The target was a cell wall hydrolase from Acinetobacter, or possibly a single domain of it. The binding site comprised a β-strand and the helices and loops around it, offering both backbone hydrogen-bonding groups and aromatic side chains.

Target sequence: MSYSEEFIDFIATIKGEAGICGDISKRAVAHCIMNRIGFGEWAQHTSIMGYLKNDFDALTDETDAVRQVRLEMKSNKISKSTQHIIDLVSPIYNRQEEDFTNGIVLYWSPKAQAQLHKDKPKIYKYPLCTRQK

Starting design, a 73-residue minibinder: MSELLNGSQRILHVESVGNIRVYIIEITDDDGSVMFAATAQVSDDDDDSDETPEERLARVKRAIARAMRRYYQ

Modelled complex:
């Protein structure tokens, strides 16, 4: 039983973008990813893989969290925190959960940004101050 | 029981830029922290639009960016 590369990247992106956030934020990020791809020809890419590699900081930069998720899921030695995210967002990836965000295509988490930029708190002034997603 | 499983959402700003209606929303997480998000509704275009999908996406991104700047000024 192995996970697809696409699904691994989906989980890694969510953990990298919202790993310290609560479940509502994690699910919102998951819906955002799916909504941008389901934006039809409006997505920058025709697949989740292309989208994730070009549009999200966590996957683009290959953060330590992303690298760790990849190691866990490819080895099938999955930590409790990663397994929780898998269980939480699998219904969203499989298009089995109604989108409670009503179609978000951009998000910004001050909590996640503060963690990534602990020595740069002034960046927090603008939700989109680093990159649009 | 589905209340609070999805948190609460509050519309912070609504702006129309051409045929694009942008919503800036606040989502309250289960620990009380907040996340900001944006959605855009694109009205049905005129059938004679020659805009490519990439051009339309760029226009949507600009509309969202404009709405964010106006809201936070």
């Amino acid at each position: 039983m192995s996970y697809s590369e696409e699904f691994i990247d989906f989980i890694a992106t969510i953990k990298g973008e919202a790993g310290i956030c609560g479940d509502i934020s994690k699910r919102a990020v998951a819906h955002c990813i799916m909504n941008r791809i389901g934006f039809g020809e409006w997505a920058q890419h025709t697949s989740i893989m292309g989208y994730l590699k070009n549009d999200f900081d966590a996957l683009t930069d290959e953060t330590d969290a992303v690298r760790q998720v990849r190691l866990e899921m490819k080895s099938n030695k999955i930590s409790k925190s990663t397994q929780h995210i898998i269980d939480l967002v699998s219904p969203i990836y499989n298009r089995q959960e109604e989108d409670f965000t009503n179609g978000i295509v951009l998000y910004w988490s001050p909590k996640a940004q503060a963690q990534l930029h602990k020595d740069k708190p002034k960046i927090y002034k603008y939700p989109l101050c680093t990159r649009q997603k | 029981m589905s209340e609070l499983l999805n948190g609460s959402q509050r519309i912070l700003h609504v702006e129309s830029v051409g045929n694009i209606r942008v919503y800036i929303i606040e989502i309250t997480d289960d620990d009380g922290s907040v996340m900001f998000a944006a959605t855009a509704q694109v009205s049905d275009d005129d059938d004679d639009s020659d805009e490519t999908p990439e051009e339309r996406l760029a226009r949507v991104k600009r509309a969202i960016a404009r709405a964010m700047r106006r809201y936070y000024q």

All structures and binding effects described here were computed and would require experimental confirmation.

In the starting model, the binder's third strand paired through Phe36 and Ala38 with target Val105, Leu106 and Trp108. Binder Asp29 hydrogen-bonded to the target's Gly22–Ser25 segment, while the binder helix lay against target Phe39, Glu41 and Trp42. Each mutant was derived from, and compared with, the current lead, initially this design. All mutations were in the binder.

The predicted outcome of Ala38→Arg/Arg56→Lys/Leu57→Val/Lys61→Leu for target engagement was a loss. Arg38 preserved the strand pairing, and in the helix Lys56 gained a salt bridge to target Glu41. However, Val57 no longer reached target Gln44, and binder Met68 left target Pro127. Placing a charged arginine against the target's nonpolar Leu106 may have been costly, although this was not tested separately.

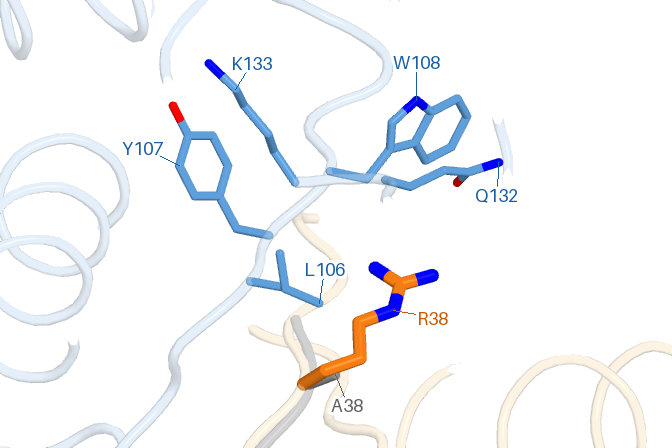
Ala38→Arg near target Leu106, Tyr107 and Trp108, with the old side chain in gray, the new one in orange and target residues in blue. Dashes in these pictures mark polar contacts in a single prediction; the discussion ignores those that don't recur across predictions.

Next came Met35→Leu/Ala38→Val/Pro53→Phe/Ala65→Glu, which left predicted binding about the same. The binder shifted: Leu35, on the third strand, exchanged target Ala28 for Trp108 and Ser109, and the helical Phe53 met target Trp42 instead of Glu41. Val38 retained the pairing and Glu65 found no partner, while binder Asn6 lost target Arg27 and Phe100. Gains and losses may have cancelled.

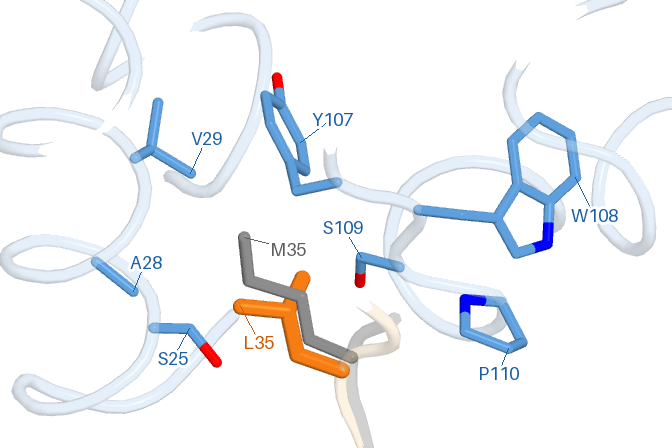
Met35→Leu with target Ser25, Ala28, Tyr107, Trp108 and Ser109.

The single Ala38→Val variant showed better predicted binding and became the current lead. Like alanine, valine bonded to the backbone of target Val105 and Leu106 and rested against Leu106, so no new partner explained the gain. A β-branched side chain favors strand geometry and offers more nonpolar surface, either of which could have helped.

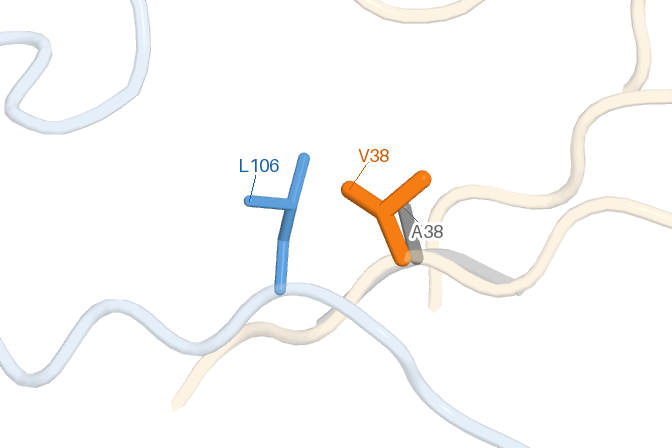
Ala38→Val beside target Leu106.

For Gln9→Phe/Asp29→Ser/Thr39→Val/Ile64→Trp, the computed outcome was a large loss, with no reliable binding arrangement. In the current lead, Gln9, Asp29 and Thr39 had all hydrogen-bonded to the target backbone, at Phe100, Gly22–Ser25 and Asn102–Gly103 respectively. Phenylalanine and valine side chains cannot form such bonds, serine is shorter and uncharged, and tryptophan may have crowded the space near target Leu106. These effects could not be separated.

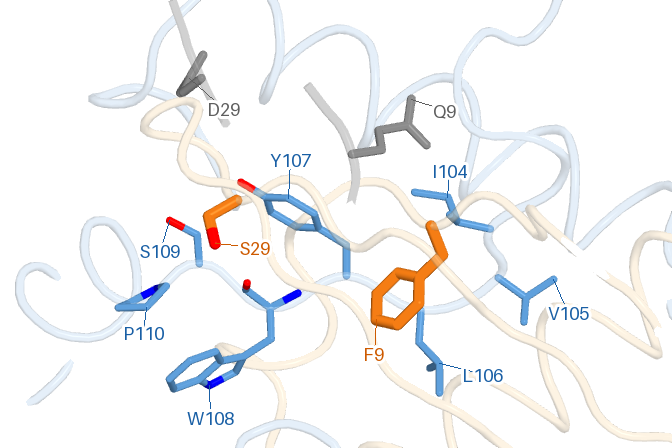
Asp29→Ser and Gln9→Phe, laid onto the earlier design's pose, with target Ile104 to Pro110.

Ala40→Val, further along the third strand, made little difference to modelled binding. Valine settled against target Phe39, which alanine had only grazed, and binder Ala37 regained contact with target Tyr107. This added nonpolar contact was apparently insufficient, and the mutation was not retained.

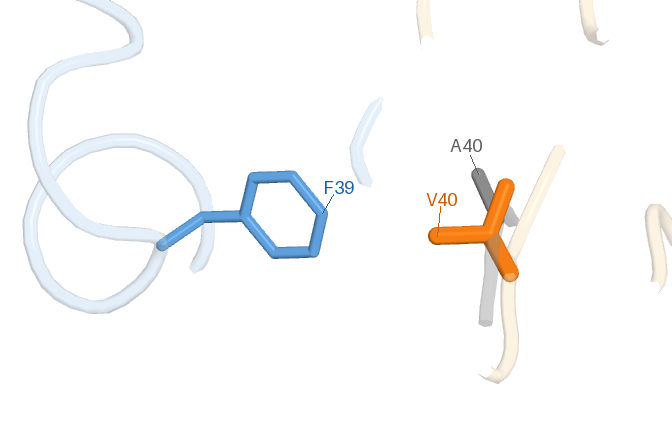
Ala40→Val beside target Phe39.

The Phe36→Lys/Glu54→Ala/Met68→Leu/Tyr72→Phe variant displayed better predicted binding and became the current lead. Lys36 preserved the backbone pairing with target Trp108 and still lay against that residue and Pro110, presumably through its aliphatic portion. In the helix, Ala54 gave up a marginal contact, whereas Leu68 and Phe72 newly reached target Trp108, with Phe72 also meeting Tyr126. Binder Asp30 no longer sat close to the like-charged target Asp23. Fuller burial of the tryptophan was a plausible explanation, though no single mutation could be credited.

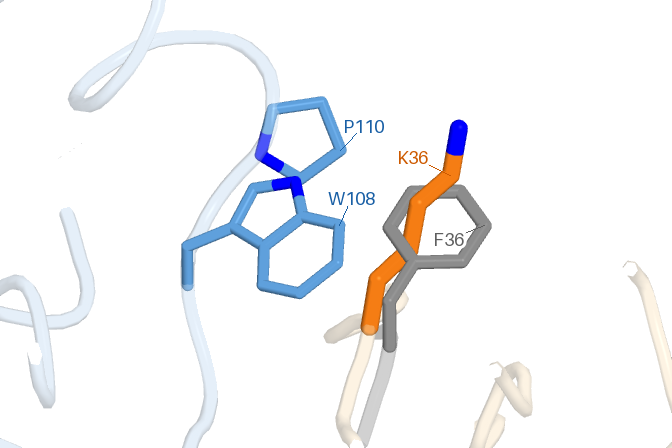
Phe36→Lys with target Trp108 and Pro110.

The outcome of Leu57→Ala was essentially no change in predicted engagement, and leucine was kept. This helix position exchanged the target's aromatic Phe39 and Trp42 for Gly40. Binder Lys61 gained a salt bridge to target Glu41, while binder Leu5 and Asn6 lost their hydrogen bonds to target Arg27. The leucine thus appeared dispensable, or its loss was compensated.

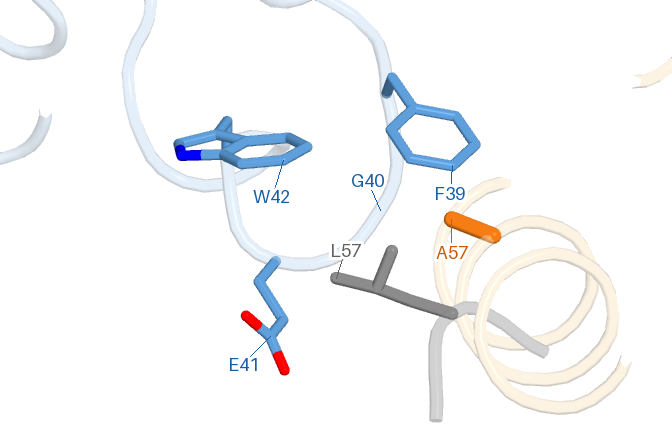
Leu57→Ala with target Phe39, Gly40, Glu41 and Trp42.

Turning to Arg69→Glu, this charge reversal late in the helix had no appreciable effect on computed binding and was not adopted. Arginine had made no lasting contact, whereas glutamate lay against target Tyr126 without forming a salt bridge, suggesting a peripheral position.

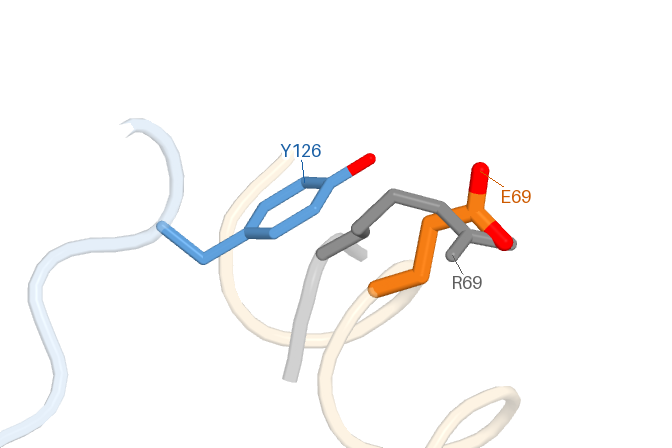
Arg69→Glu beside target Tyr126.

The Asp29→Gly/Val60→Arg/Leu68→Ala/Tyr71→Ile variant showed far poorer predicted binding, and its placement was uncertain. Glycine removed the carboxylate that had bonded to target Gly22, Ile24 and Ser25. In the helix, arginine introduced charge where valine had met target Trp42, and positions 68 and 71 became smaller beside target Trp108. Any of these changes could have contributed.

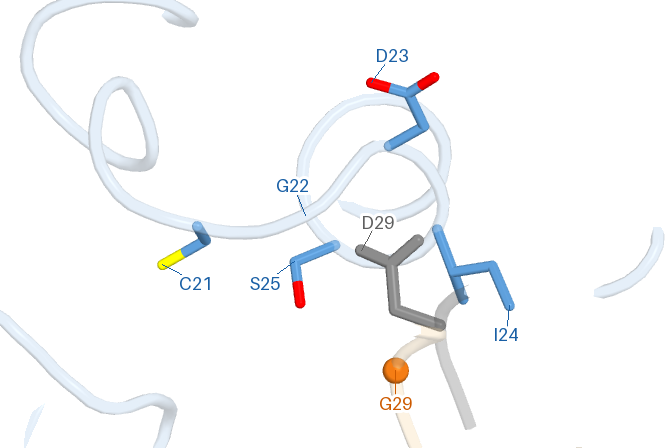
Asp29→Gly with target Cys21 to Ser25.

With Gln9→Val/Lys36→Glu/Asp46→Pro/Asp47→Ala, the predicted outcome was a large loss, and no dependable complex emerged. Valine could not reproduce the hydrogen bond from Gln9 to target Phe100, and glutamate placed a shorter, acidic side chain where lysine had covered target Trp108 and Pro110. The loop aspartates had lacked stable contacts, so any effect of replacing them was probably indirect.

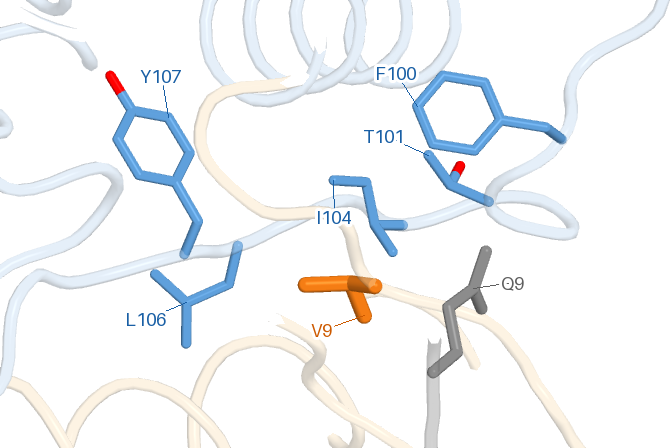
Gln9→Val, laid onto the earlier design's pose, with target Phe100, Thr101 and Ile104.

The combination Ile11→Leu/Lys36→Ala/Ser49→Ala/Leu57→Ala greatly weakened predicted binding, again leaving the arrangement unresolved. Ile11 and Ser49 had not engaged the target, and Leu57→Ala had been tolerated alone. Suspicion therefore fell on position 36, where alanine offered little surface to target Trp108 and Pro110, although a combined effect remained possible.

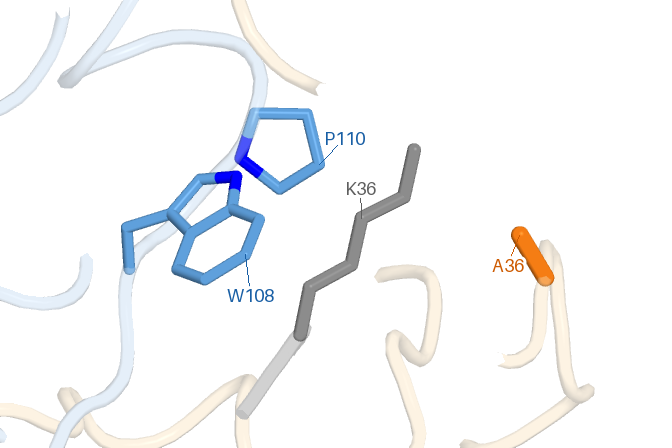
Lys36→Ala, laid onto the earlier design's pose, with target Trp108 and Pro110.

The Met35→Phe/Arg56→Met/Leu57→Ser/Tyr71→Gln variant exhibited far poorer modelled binding. Phe35 retained target Ser25, Ala28 and Tyr107 and traded Gln132 for Ser109, but the adjacent binder Lys36 lost target Pro110, and binder Asp30 again approached target Asp23. Ser57 exchanged target Trp42 for a hydrogen bond to Gly40, while positions 56 and 71 lost faint contacts. The rigid ring may have fitted less well than methionine, but the contacts did not fully explain so large a decline.

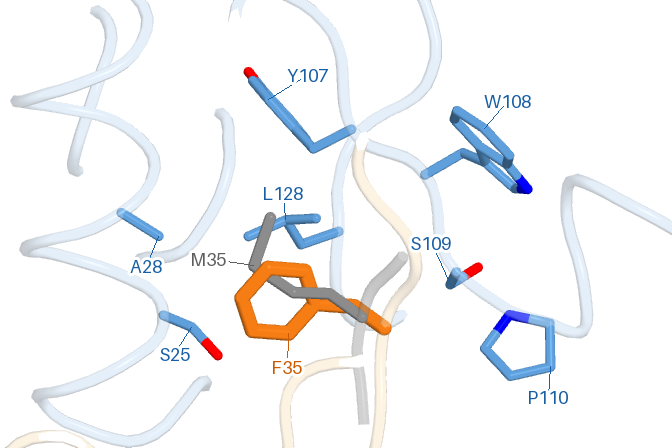
Met35→Phe with target Ser25, Ala28, Tyr107 and Ser109.

The computed result of Gln9→Glu/Ala37→Glu/Val38→Ala/Phe72→Tyr was a large loss, without a trustworthy model of the complex. Glu37 introduced charge where alanine had fitted against target Ile104 and Tyr107, and Ala38 reversed the earlier beneficial mutation. Glu9 lacked the amide that had probably donated the hydrogen bond to target Phe100, and Tyr72 added a hydroxyl beside target Trp108. Burial of the Glu37 carboxylate was one plausible cause.

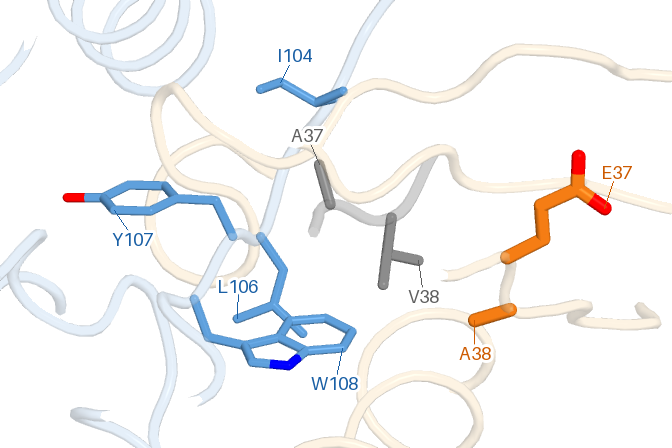
Val38→Ala and Ala37→Glu, laid onto the earlier design's pose, with target Ile104, Leu106, Tyr107 and Trp108.

Ser16→Thr/Met35→Phe/Lys36→Gly/Leu57→Ala was examined next; it sharply reduced predicted binding, and the binder could not be placed with confidence. Ser16 had made no persistent contact. Glycine removed the side chain covering target Trp108 and Pro110 and, being a poor strand former, may have loosened the pairing. Phe35 was also a suspect, having appeared in an earlier, much weaker mutant.

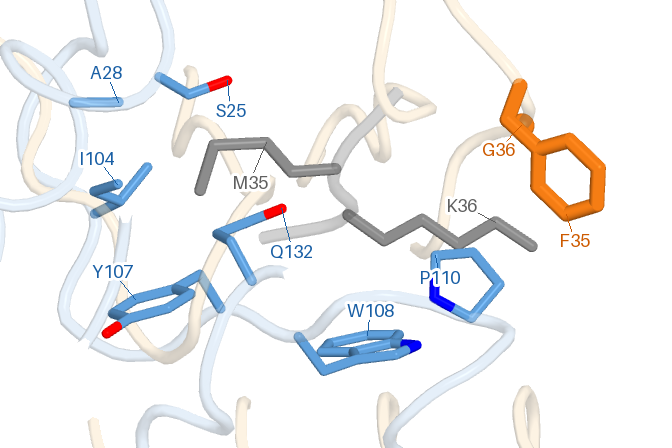
Met35→Phe and Lys36→Gly, laid onto the earlier design's pose, with target Ala28, Tyr107, Trp108 and Pro110.

The Asn6→Gln/Leu57→Gln/Val60→Met/Tyr71→Arg variant showed poorer predicted binding. In the binder's N-terminal loop, Gln6 lost the hydrogen bond to target Arg27 and only brushed Phe100. Gln57 kept its aromatic neighbors and bonded to the backbone of target Phe39, Met60 moved from target Trp42 to Phe39, and Arg71 lost a slight contact with target Trp108. Since the Arg27 bond had been lost elsewhere without penalty, the decline may have been cumulative.

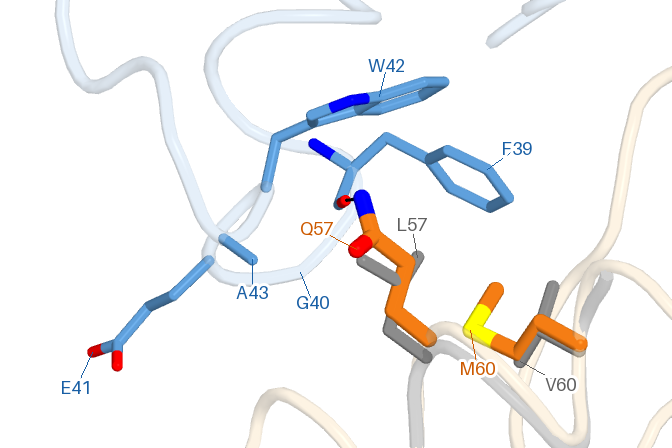
Leu57→Gln and Val60→Met with target Phe39 to Ala43.

The predicted outcome of Tyr23→Arg/Ser33→Glu/Thr39→Ala/Ala40→Val was an improvement, and this mutant became the current lead. Two positions that had lacked partners now engaged: Arg23, on the second strand, hydrogen-bonded to the backbone of target Thr101 and Asn102, and Glu33 formed a salt bridge with target Lys111. Ala39 gave up threonine's hydrogen bonds but lay against target Gly103, while Val40 extended the backbone pairing to that glycine and contacted target Phe39 and Val105. Because Ala40→Val alone had been neutral in an earlier lead, the gain probably depended on its new context or on the other mutations.

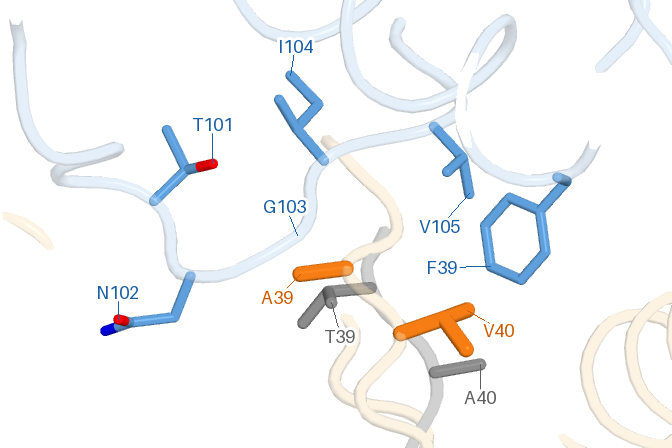
Thr39→Ala and Ala40→Val with target Phe39 and Thr101 to Val105.

A further mutant, Glu33→Gly/Lys36→Tyr/Ala37→Asn/Leu57→Glu, left computed binding much as it was and was not adopted. Gly33 lost the salt bridge, and Asn37 kept target Ile104 but not Tyr107. Tyr36 maintained the pairing and the contacts with target Trp108 and Pro110, also reaching Gln113, consistent with a preference for a substantial side chain there. Glu57 bonded to the backbone of target Glu41 and Trp42, perhaps offsetting its proximity to the Glu41 charge.

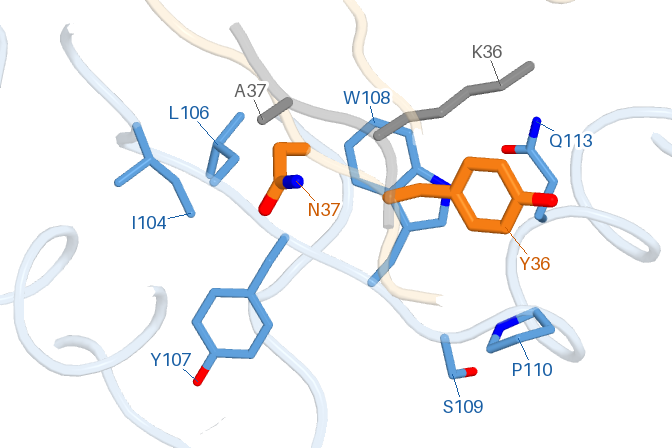
Lys36→Tyr and Ala37→Asn with target Ile104, Tyr107, Trp108, Pro110 and Gln113.

The Gly7→Glu variant showed essentially unchanged predicted binding and was set aside. Glycine had only grazed target Ile24, whereas glutamate formed a salt bridge with target Arg27 and rested against Phe100. Binder Leu5 and Asn6 lost their contacts with those residues, so the loop appeared to substitute one set of interactions for another.

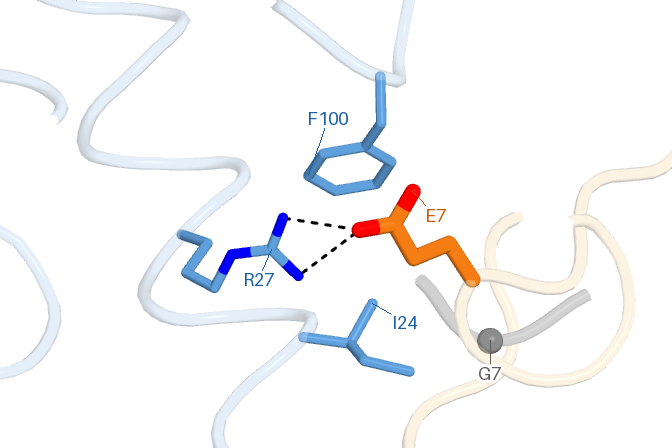
Gly7→Glu with target Ile24, Arg27 and Phe100.

For Asn6→Ser/Asp29→Asn/Val34→Arg/Met35→Gly, the modelled outcome was a large loss. Ser6 disengaged from target Arg27 and Phe100, and Arg34 remained marginal. Asn29 kept hydrogen bonds to target Ile24 and Ser25 but lost that to Gly22. Gly35 surrendered methionine's close contacts with target Ala28, Tyr107 and Leu128, and the salt bridge from binder Glu33 disappeared. An unfilled nonpolar space and the loss of the aspartate's charge were both credible causes.

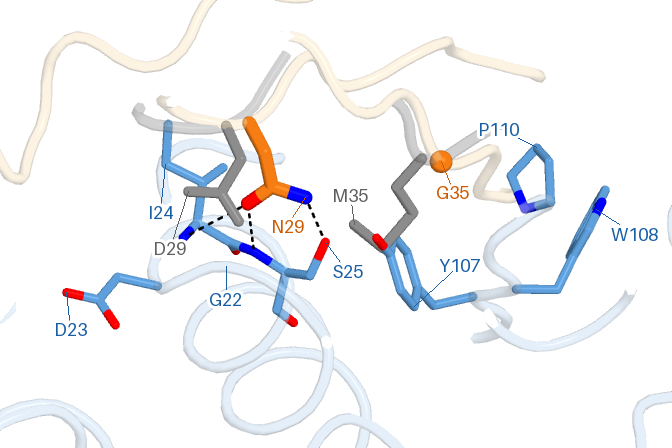
Asp29→Asn and Met35→Gly with target Gly22 to Ser25, Tyr107 and Trp108.

The best design overall therefore carried Ala38→Val, Phe36→Lys/Glu54→Ala/Met68→Leu/Tyr72→Phe and Tyr23→Arg/Ser33→Glu/Thr39→Ala/Ala40→Val. Its interface was modelled with confidence, and it was predicted to bind far better than the starting design.

Final sequence: MSELLNGSQRILHVESVGNIRVRIIEITDDDGEVMKAVAVQVSDDDDDSDETPAERLARVKRAIARALRRYFQ

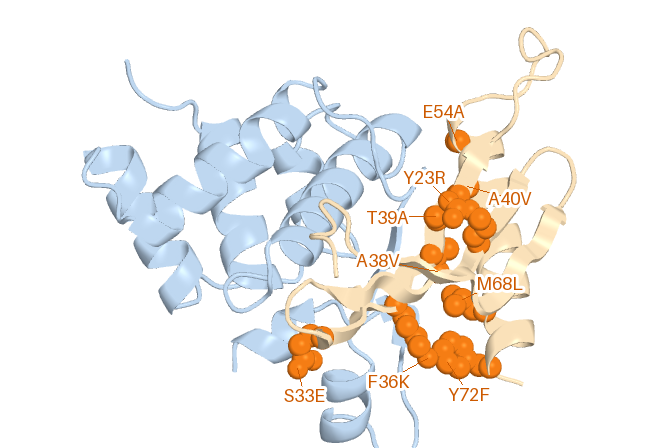
The final complex, with the target in pale blue, the binder in pale orange and side chains differing from the start as orange spheres.

Taken together, the predictions favored a binder strand paired with the target's Gly103–Trp108 backbone through positions 36, 38 and 40. Valine at 38 was the only individually demonstrated gain. Position 36 accommodated lysine, phenylalanine or tyrosine against target Trp108 and Pro110, with methionine or leucine at 35 and a small residue at 37 beside target Tyr107. The favored design also enclosed target Trp108 with the nonpolar Leu68 and Phe72. Around this core it used binder Asp29 at target Gly22–Ser25, binder Gln9 and Arg23 at the target's Phe100–Asn102 backbone, and binder Glu33 opposite target Lys111. Binder positions 7, 57 and 69 were more permissive.

The predictions argued against replacing Asp29 or Gln9, and against glycine or phenylalanine at 35, glycine, alanine or glutamate at 36, glutamate at 37 and arginine at 38. These cautions remained inferences, since each such mutation was accompanied by others.